# Tracing a nanobody's interface with a VOC family protein

The target was a VOC family protein from Actinomycetes, possibly a single domain of it, and the binder was a nanobody (VHH).

Target sequence: MIGCLYTVVIDCPVPGELAGFYEKLLSLSRQEDAGDFIVLQNAAGTPVVAFQRVENFRAPRWTDSARPPQMHIDVMVADLNVAEEQVLALGATLLDGSDKPIGYRVYEDPVGHPFCLITPEEA

Starting design: QVQLQESGGGLVQAGGSLRLSCAASGSIYNIYIMGWYRQAPGKQRELVAAIFSNGGTQYANSVKGRFTISRDNAANTVYLQMNSLKPEDTAVYYCNVEVNVAGRRAKAYWGQGTQVTVSS

Predicted starting complex, target first:
Amino acid sequence: MIGCLYTVVIDCPVPGELAGFYEKLLSLSRQEDAGDFIVLQNAAGTPVVAFQRVENFRAPRWTDSARPPQMHIDVMVADLNVAEEQVLALGATLLDGSDKPIGYRVYEDPVGHPFCLITPEEA
Amino acid sequence: QVQLQESGGGLVQAGGSLRLSCAASGSIYNIYIMGWYRQAPGKQRELVAAIFSNGGTQYANSVKGRFTISRDNAANTVYLQMNSLKPEDTAVYYCNVEVNVAGRRAKAYWGQGTQVTVSS
Repeated sequence: MIGCLYTVVIDCPVPGELAGFYEKLLSLSRQEDAGDFIVLQNAAGTPVVAFQRVENFRAPRWTDSARPPQMHIDVMVADLNVAEEQVLALGATLLDGSDKPIGYRVYEDPVGHPFCLITPEEA
Repeated sequence: QVQLQESGGGLVQAGGSLRLSCAASGSIYNIYIMGWYRQAPGKQRELVAAIFSNGGTQYANSVKGRFTISRDNAANTVYLQMNSLKPEDTAVYYCNVEVNVAGRRAKAYWGQGTQVTVSS
């Protein structure tokens, strides 16, 4: 074993604001808040995701080949329609897949990072 | 594979209570979400309640305060306690689990459905 995963770090202009979105999306709480670097943890106290301030932040663009997304988070949900209403109310923007009852749909978080709401295929 | 065993439905008078249970068995690696959906005649299936692996819960607005979802992690069993039942709660209730077996992608498994009938 070389190491264990600690966090995935998300670059953003204002860590406190973006962390607030993911606290609600993923039911996480702040383990560490240094202002320019914030770590979110699960209920067991295990780090999950972190937010790092980046100067001159430029969001990826889902449809722009010059600035394509590189990574995204998959969020498993019970029902895509119910979860979509909830994430839109939190400030996400739908990019693709709203007509699908199962599978996945693509959104941007408030600063333009992509994430998917997913449900698994039926067995 | 994963097998689901549902129980607890039936006929009850308005204001009464029922407790549904659904036990998942098989070669289960992770359970991500367990929940209950319902479908009344002529209506679309709707989410009633879900419980996540972290213990978080979600409820339809129409059942908040009356229904409680819980799980027994050791038995891979989800429960729905339904109190203050109304005729509008009459439906077939389906257990749903989102799980993976070892080495495979997660899949959704559905129970056969349990009739709940609330008489006035």

All structures here were computed, and changes in binding reflect how a structure prediction model judged each interface, with nothing measured. Residues are numbered sequentially along each chain, without an antibody numbering scheme.

The starting design sat against two stretches of the target, Met76 to Asp79 and the C-terminal tail, Pro120 to Ala123. In the binder's CDR1, Tyr32 and Ile33 met target Met76, with Ile33 also reaching Val77 and Ala78. Framework Tyr37 hydrogen-bonded to the backbone of target Ala78, and framework Leu47 lay against target Ala78 and Asp79. Gln58 in CDR2 hydrogen-bonded to target Gln86.

In CDR3, Glu98 spanned target Met76 and Pro120, while Ala106 through Tyr109 ran along the tail, with Ala108 bonding backbone to backbone with target Glu121 and Ala123. Framework Trp110 rested on target Glu122 and hydrogen-bonded to it.

Every replacement below was made in the binder, on the working design, meaning the best design up to that point.

## Trial 1: Ala106→Glu

Ala106 in CDR3 rested against target Pro120. Due to its replacement with glutamate, the predicted interaction was undermined, and the variant was dropped. The model could not place it reliably, though a larger, acidic side chain may fit poorly beside a proline on an already acidic tail.

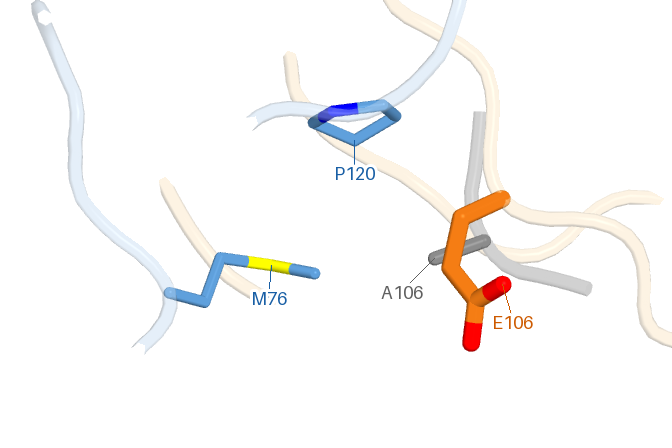
Ala106→Glu near target Met76 and Pro120, with the old side chain gray, the new one orange and target residues blue. Each close-up shows one of several predicted models, with close polar atoms joined by dashes; a bond that most other predictions lack is treated as absent in the text.

## Trial 2: Tyr109→Met

Tyr109 in CDR3 lay against the target's last residue, Ala123. Versus the working design, the methionine variant was probably the weaker binder, so tyrosine stayed. Its position on the target was uncertain, but a flexible chain may support the tail's end less well than a flat ring.

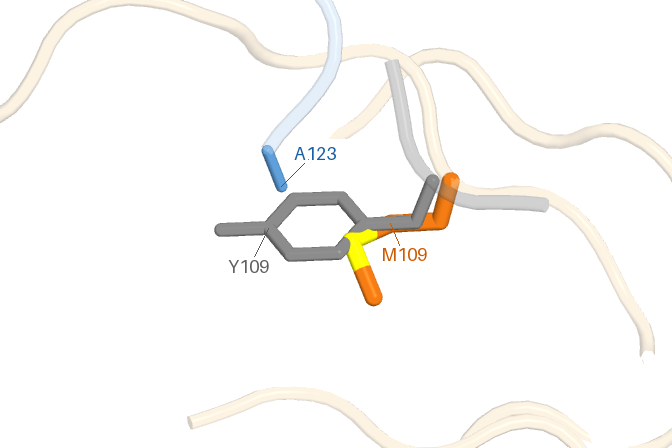
Tyr109→Met beside target Ala123.

## Trial 3: Asn54→Asp

Asn54 in CDR2 only grazed target Leu26 and Ser27. In comparison to the working design, the binder carrying aspartate showed essentially no change in predicted affinity, and asparagine was retained. Asp54 made no consistent contact, suggesting that this peripheral position could accept a similarly sized acid at little cost.

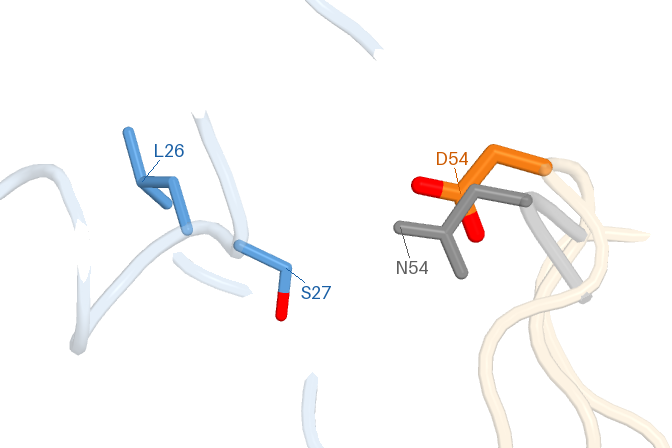
Asn54→Asp with target Leu26 and Ser27.

## Trial 4: Glu98→His

Glu98 in CDR3 touched target Met76 and Pro120. For the histidine variant, the predicted strength of binding grew, and it became the working design.

His98 kept those contacts and added target Ala78 and Thr119. Elsewhere, binder Gln58 lost its hydrogen bond to target Gln86, and binder Trp110 no longer rested on target Glu122. The gain plausibly came from removing a negative charge from a largely nonpolar patch flanked by acidic residues.

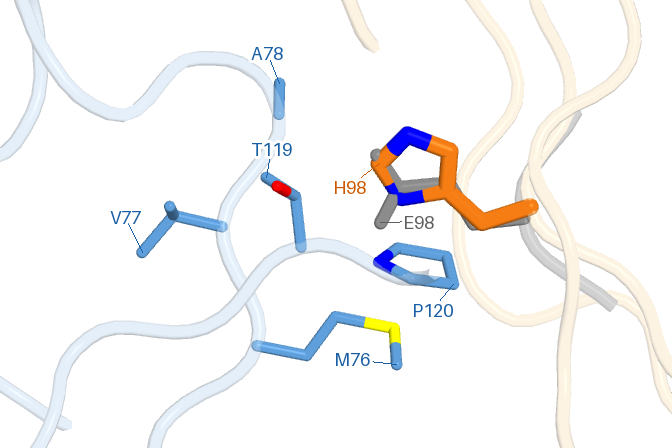
Glu98→His among target Met76, Ala78, Thr119 and Pro120.

## Trial 5: Lys107→Val

Lys107 in CDR3 contacted target Ala123. From what the model said, valine likely diminished binding, and it was not adopted. Val107 still met the same residue, so the contacts did not explain the loss. Lysine's long reach or positive charge may have helped near the acidic tail.

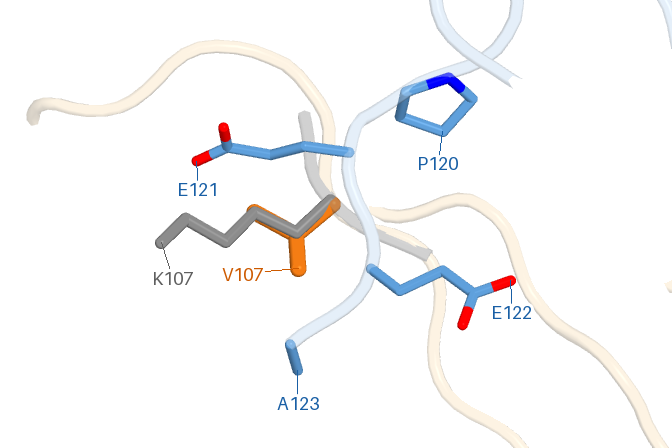
Lys107→Val beside the target's tail, Pro120 to Ala123.

## Trial 6: Ile33→Tyr, Gln58→Arg and Ala108→Phe

Ile33 in CDR1 covered target Met76, Val77 and Ala78, while Gln58 in CDR2 now only brushed target Ala78, Val82 and Gln86. Ala108 in CDR3 made the backbone bonds to the tail and leaned on target Glu122.

Due to these replacements together, the predicted interaction was severely undermined, and all were discarded. No dependable binding arrangement emerged. Aromatic rings may have crowded closely fitted positions, but no single replacement could be blamed.

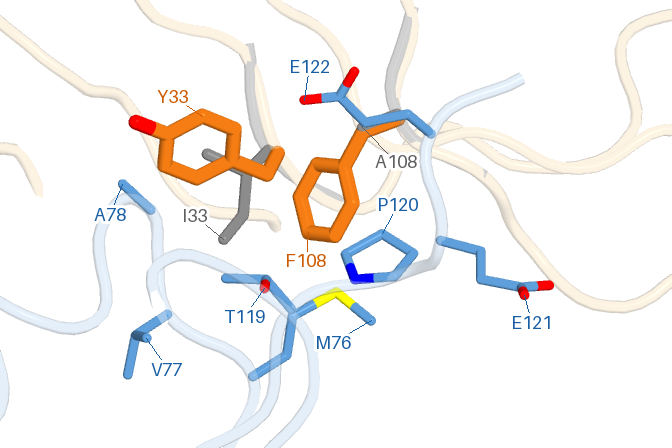
Ile33→Tyr and Ala108→Phe, laid onto the earlier design's pose, with target Met76 to Ala78 and Thr119 to Glu122.

## Trial 7: Tyr109→Met

This replacement was now tried with His98 present, where Tyr109 still lay against target Ala123. Versus the working design, the variant was probably the weaker binder, and tyrosine again stayed. Met109 only skimmed target Ala123, supporting the idea that the ring offered a better resting surface.

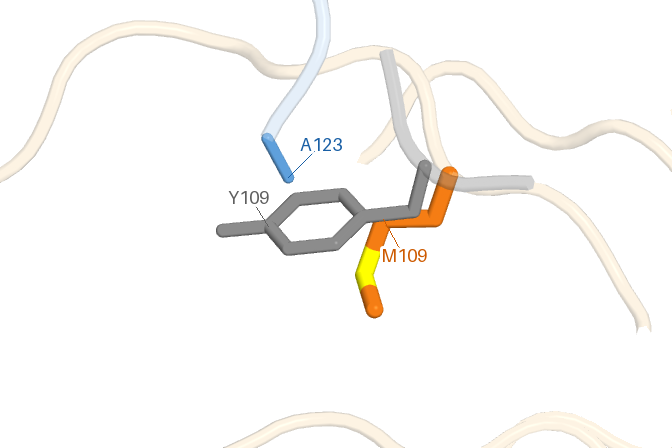
Tyr109→Met next to target Ala123.

## Trial 8: Gln58→Val, His98→Ala and Lys107→Arg

Gln58 in CDR2 lightly touched target Ala78, Val82 and Gln86. In CDR3, His98 met target Met76, Ala78, Thr119 and Pro120, and Lys107 met target Ala123.

In comparison to the working design, the binder carrying all three replacements showed a large loss of predicted affinity and was set aside. The model could not settle on its placement. Alanine at 98 may have left a gap between the two target stretches, although its effect was not isolated.

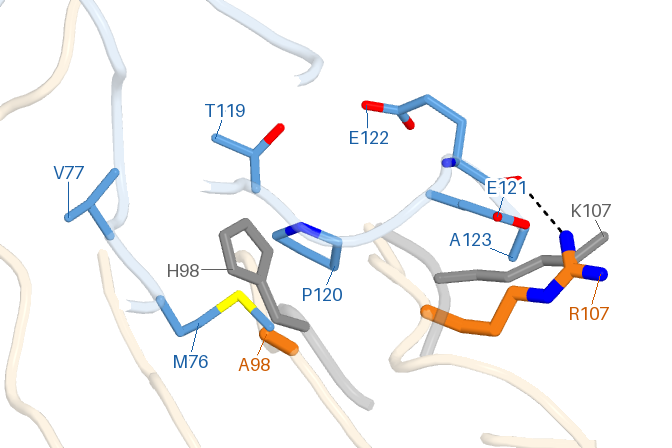
His98→Ala and Lys107→Arg with target Met76, Val77 and Thr119 to Ala123.

## Trial 9: His98→Lys

His98 bridged target Met76 and Ala78 on one side and Thr119 and Pro120 on the other. For the lysine variant, the predicted strength of binding grew greatly, making it the working design.

Lys98 kept Met76, Thr119 and Pro120 but lost Ala78, so broader contact was not the explanation. Lysine has a long hydrocarbon stem, which may have fitted between the target's methionine and proline better than a rigid ring. Its charged tip may also have suited the acidic surroundings.

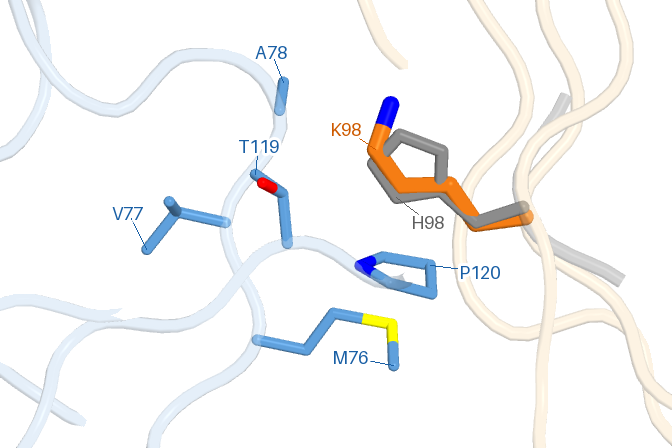
His98→Lys among target Met76, Ala78, Thr119 and Pro120.

## Trial 10: Tyr32→Phe, Lys98→Met and Val99→Ala

Tyr32 in CDR1 lay against target Met76. In CDR3, Lys98 touched target Met76, Thr119 and Pro120, while Val99 had no lasting target contact. From what the model said, these replacements together likely enhanced binding, and all three entered the working design.

Phe32 stayed on target Met76, and Ala99 remained out of steady contact. Met98 touched target Met76, Ala78 and Pro120, giving up Thr119. Removing a hydroxyl and a charge may have suited this nonpolar patch, but the credit belonged to the set. The result did suggest that a positive charge at 98 was dispensable.

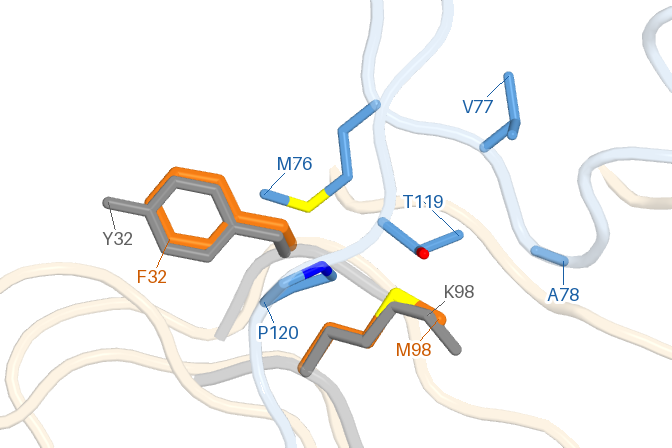
Tyr32→Phe and Lys98→Met with target Met76, Ala78, Thr119 and Pro120.

## Trial 11: Ala106→Trp

Ala106 still rested against target Pro120. Due to its replacement with tryptophan, the predicted interaction was sharply undermined, and alanine stayed. Trp106 reached target Met76 as well as Pro120, and binder Ala108 gained contact with target Glu122. Added contact need not mean better fit, and the bulky ring may have crowded a patch already occupied by binder Phe32 and Met98.

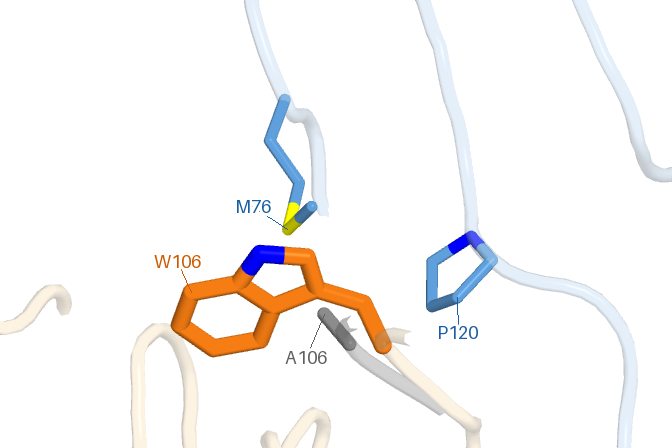
Ala106→Trp with target Met76 and Pro120.

## Trial 12: Ala106→Tyr

Tyrosine was next substituted for the alanine beside target Pro120. Versus the working design, this variant was probably a much weaker binder, and it was dropped. Tyr106 also extended to target Met76 while keeping Pro120, consistent with a space poorly suited to large side chains.

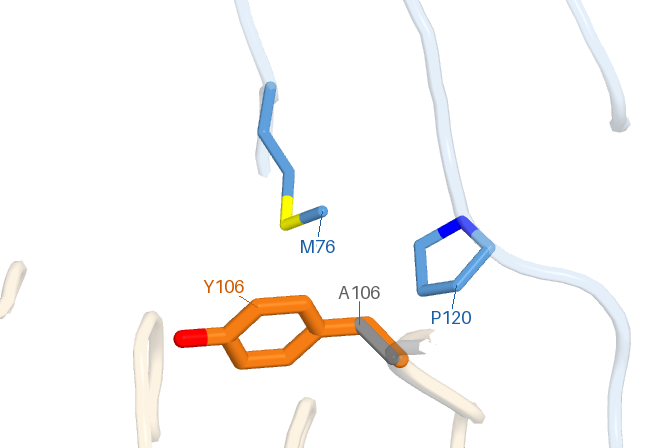
Ala106→Tyr with target Met76 and Pro120.

## Trial 13: Phe32→Pro

Phe32 in CDR1 lay against target Met76. In comparison to the working design, the binder carrying proline showed a steep loss of predicted affinity, so phenylalanine remained. Pro32 still touched Met76, leaving the loss unexplained by contacts alone. Proline lacks the aromatic face that often pairs well with methionine, and its constrained backbone may have reshaped CDR1.

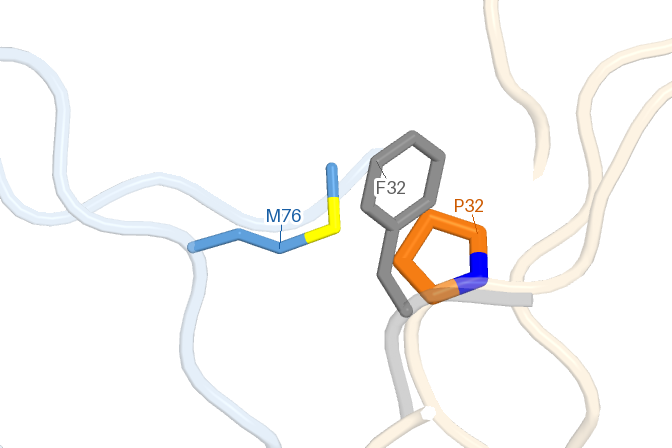
Phe32→Pro beside target Met76.

## Trial 14: Ala106→Gly

This replacement removed the methyl group that Ala106 presented to target Pro120. For the glycine variant, the predicted strength of binding shrank greatly, and alanine was kept.

Gly106 only brushed target Pro120 and Glu121, and binder Met98 lost contact with target Met76. Glycine may have left a void or loosened CDR3. Taken with the larger replacements, this suggested that the site needed about a methyl group's worth of bulk.

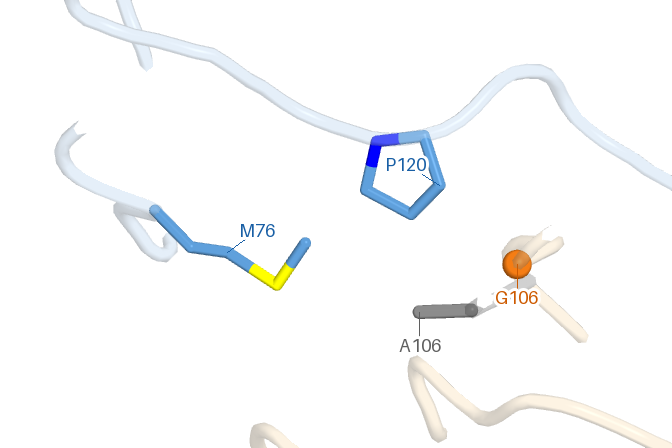
Ala106→Gly with target Met76 and Pro120.

## Trial 15: Asn54→Arg

Asn54 in CDR2 still grazed target Leu26 and Ser27. From what the model said, arginine likely diminished binding, and it was not carried forward. Like aspartate earlier, Arg54 found no steady partner, so the contacts did not explain why the two fared differently.

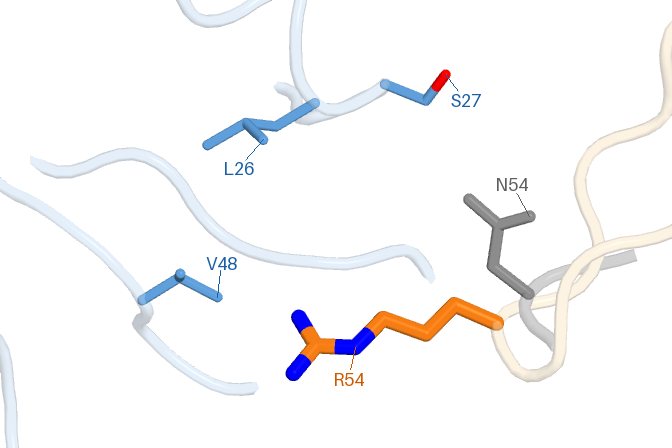
Asn54→Arg with target Leu26, Ser27 and Val48.

## Trial 16: Ile33→Leu, Lys107→Ser and Tyr109→Phe

Ile33 in CDR1 covered target Met76, Val77 and Ala78, while Lys107 and Tyr109 in CDR3 both met target Ala123. Due to the combined replacements, the predicted interaction was strongly undermined, and none was kept.

Ser107 and Phe109 still touched target Ala123, but Leu33 retained only Ala78. Leucine's different branching may have spoiled the fit, although the lost lysine charge or tyrosine hydroxyl could also have contributed.

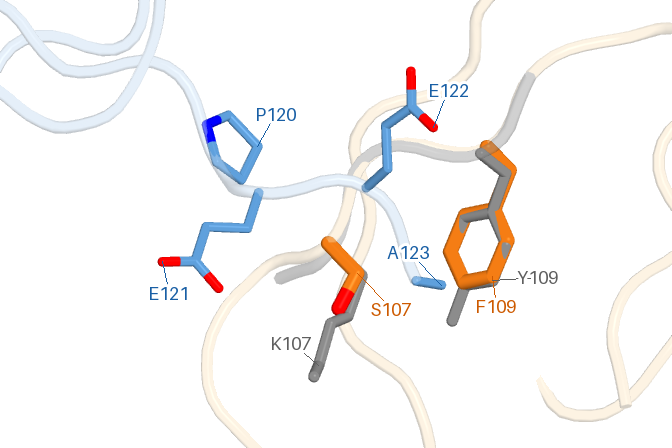
Lys107→Ser and Tyr109→Phe along target Pro120 to Ala123.

## The final design

The best design was the one from trial 10, which differed from the start by Tyr32→Phe, Glu98→Met and Val99→Ala. It was predicted to bind far better than the starting design, and the model was confident of its interface.

Final design: QVQLQESGGGLVQAGGSLRLSCAASGSIYNIFIMGWYRQAPGKQRELVAAIFSNGGTQYANSVKGRFTISRDNAANTVYLQMNSLKPEDTAVYYCNVMANVAGRRAKAYWGQGTQVTVSS

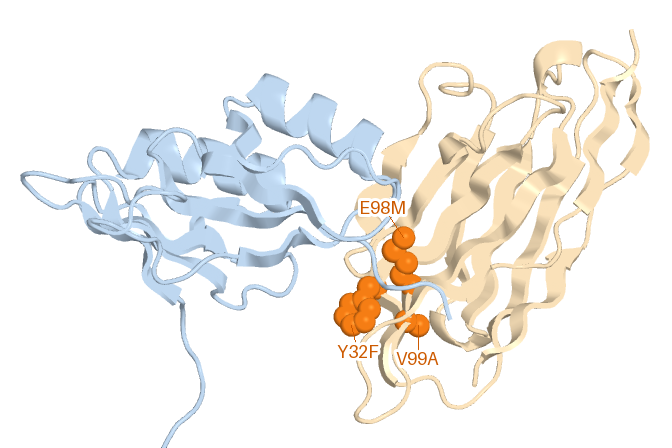
The whole final complex, with the target pale blue, the binder pale orange and the side chains that differ from the start as orange spheres.

## What this target wants from a binder

The predictions favored a close, mostly nonpolar fit around target Met76, Ala78 and Pro120. Binder position 98 did best with a long, flexible side chain, either lysine or, alongside Phe32 and Ala99, methionine. They also favored an aromatic ring at 32 and alanine at 106. Ile33 covered target Met76 to Ala78, though it was never replaced alone.

Along the target's tail, the predictions favored keeping binder Lys107 and Tyr109 against Ala123. The final interface also retained Ala108's backbone hydrogen bonds and the framework contacts of Tyr37, Leu47 and Trp110, none of which was tested individually.

The predictions argued against glutamate at 98 or 106, large rings or glycine at 106, proline at 32, valine at 107, methionine at 109 and arginine at 54.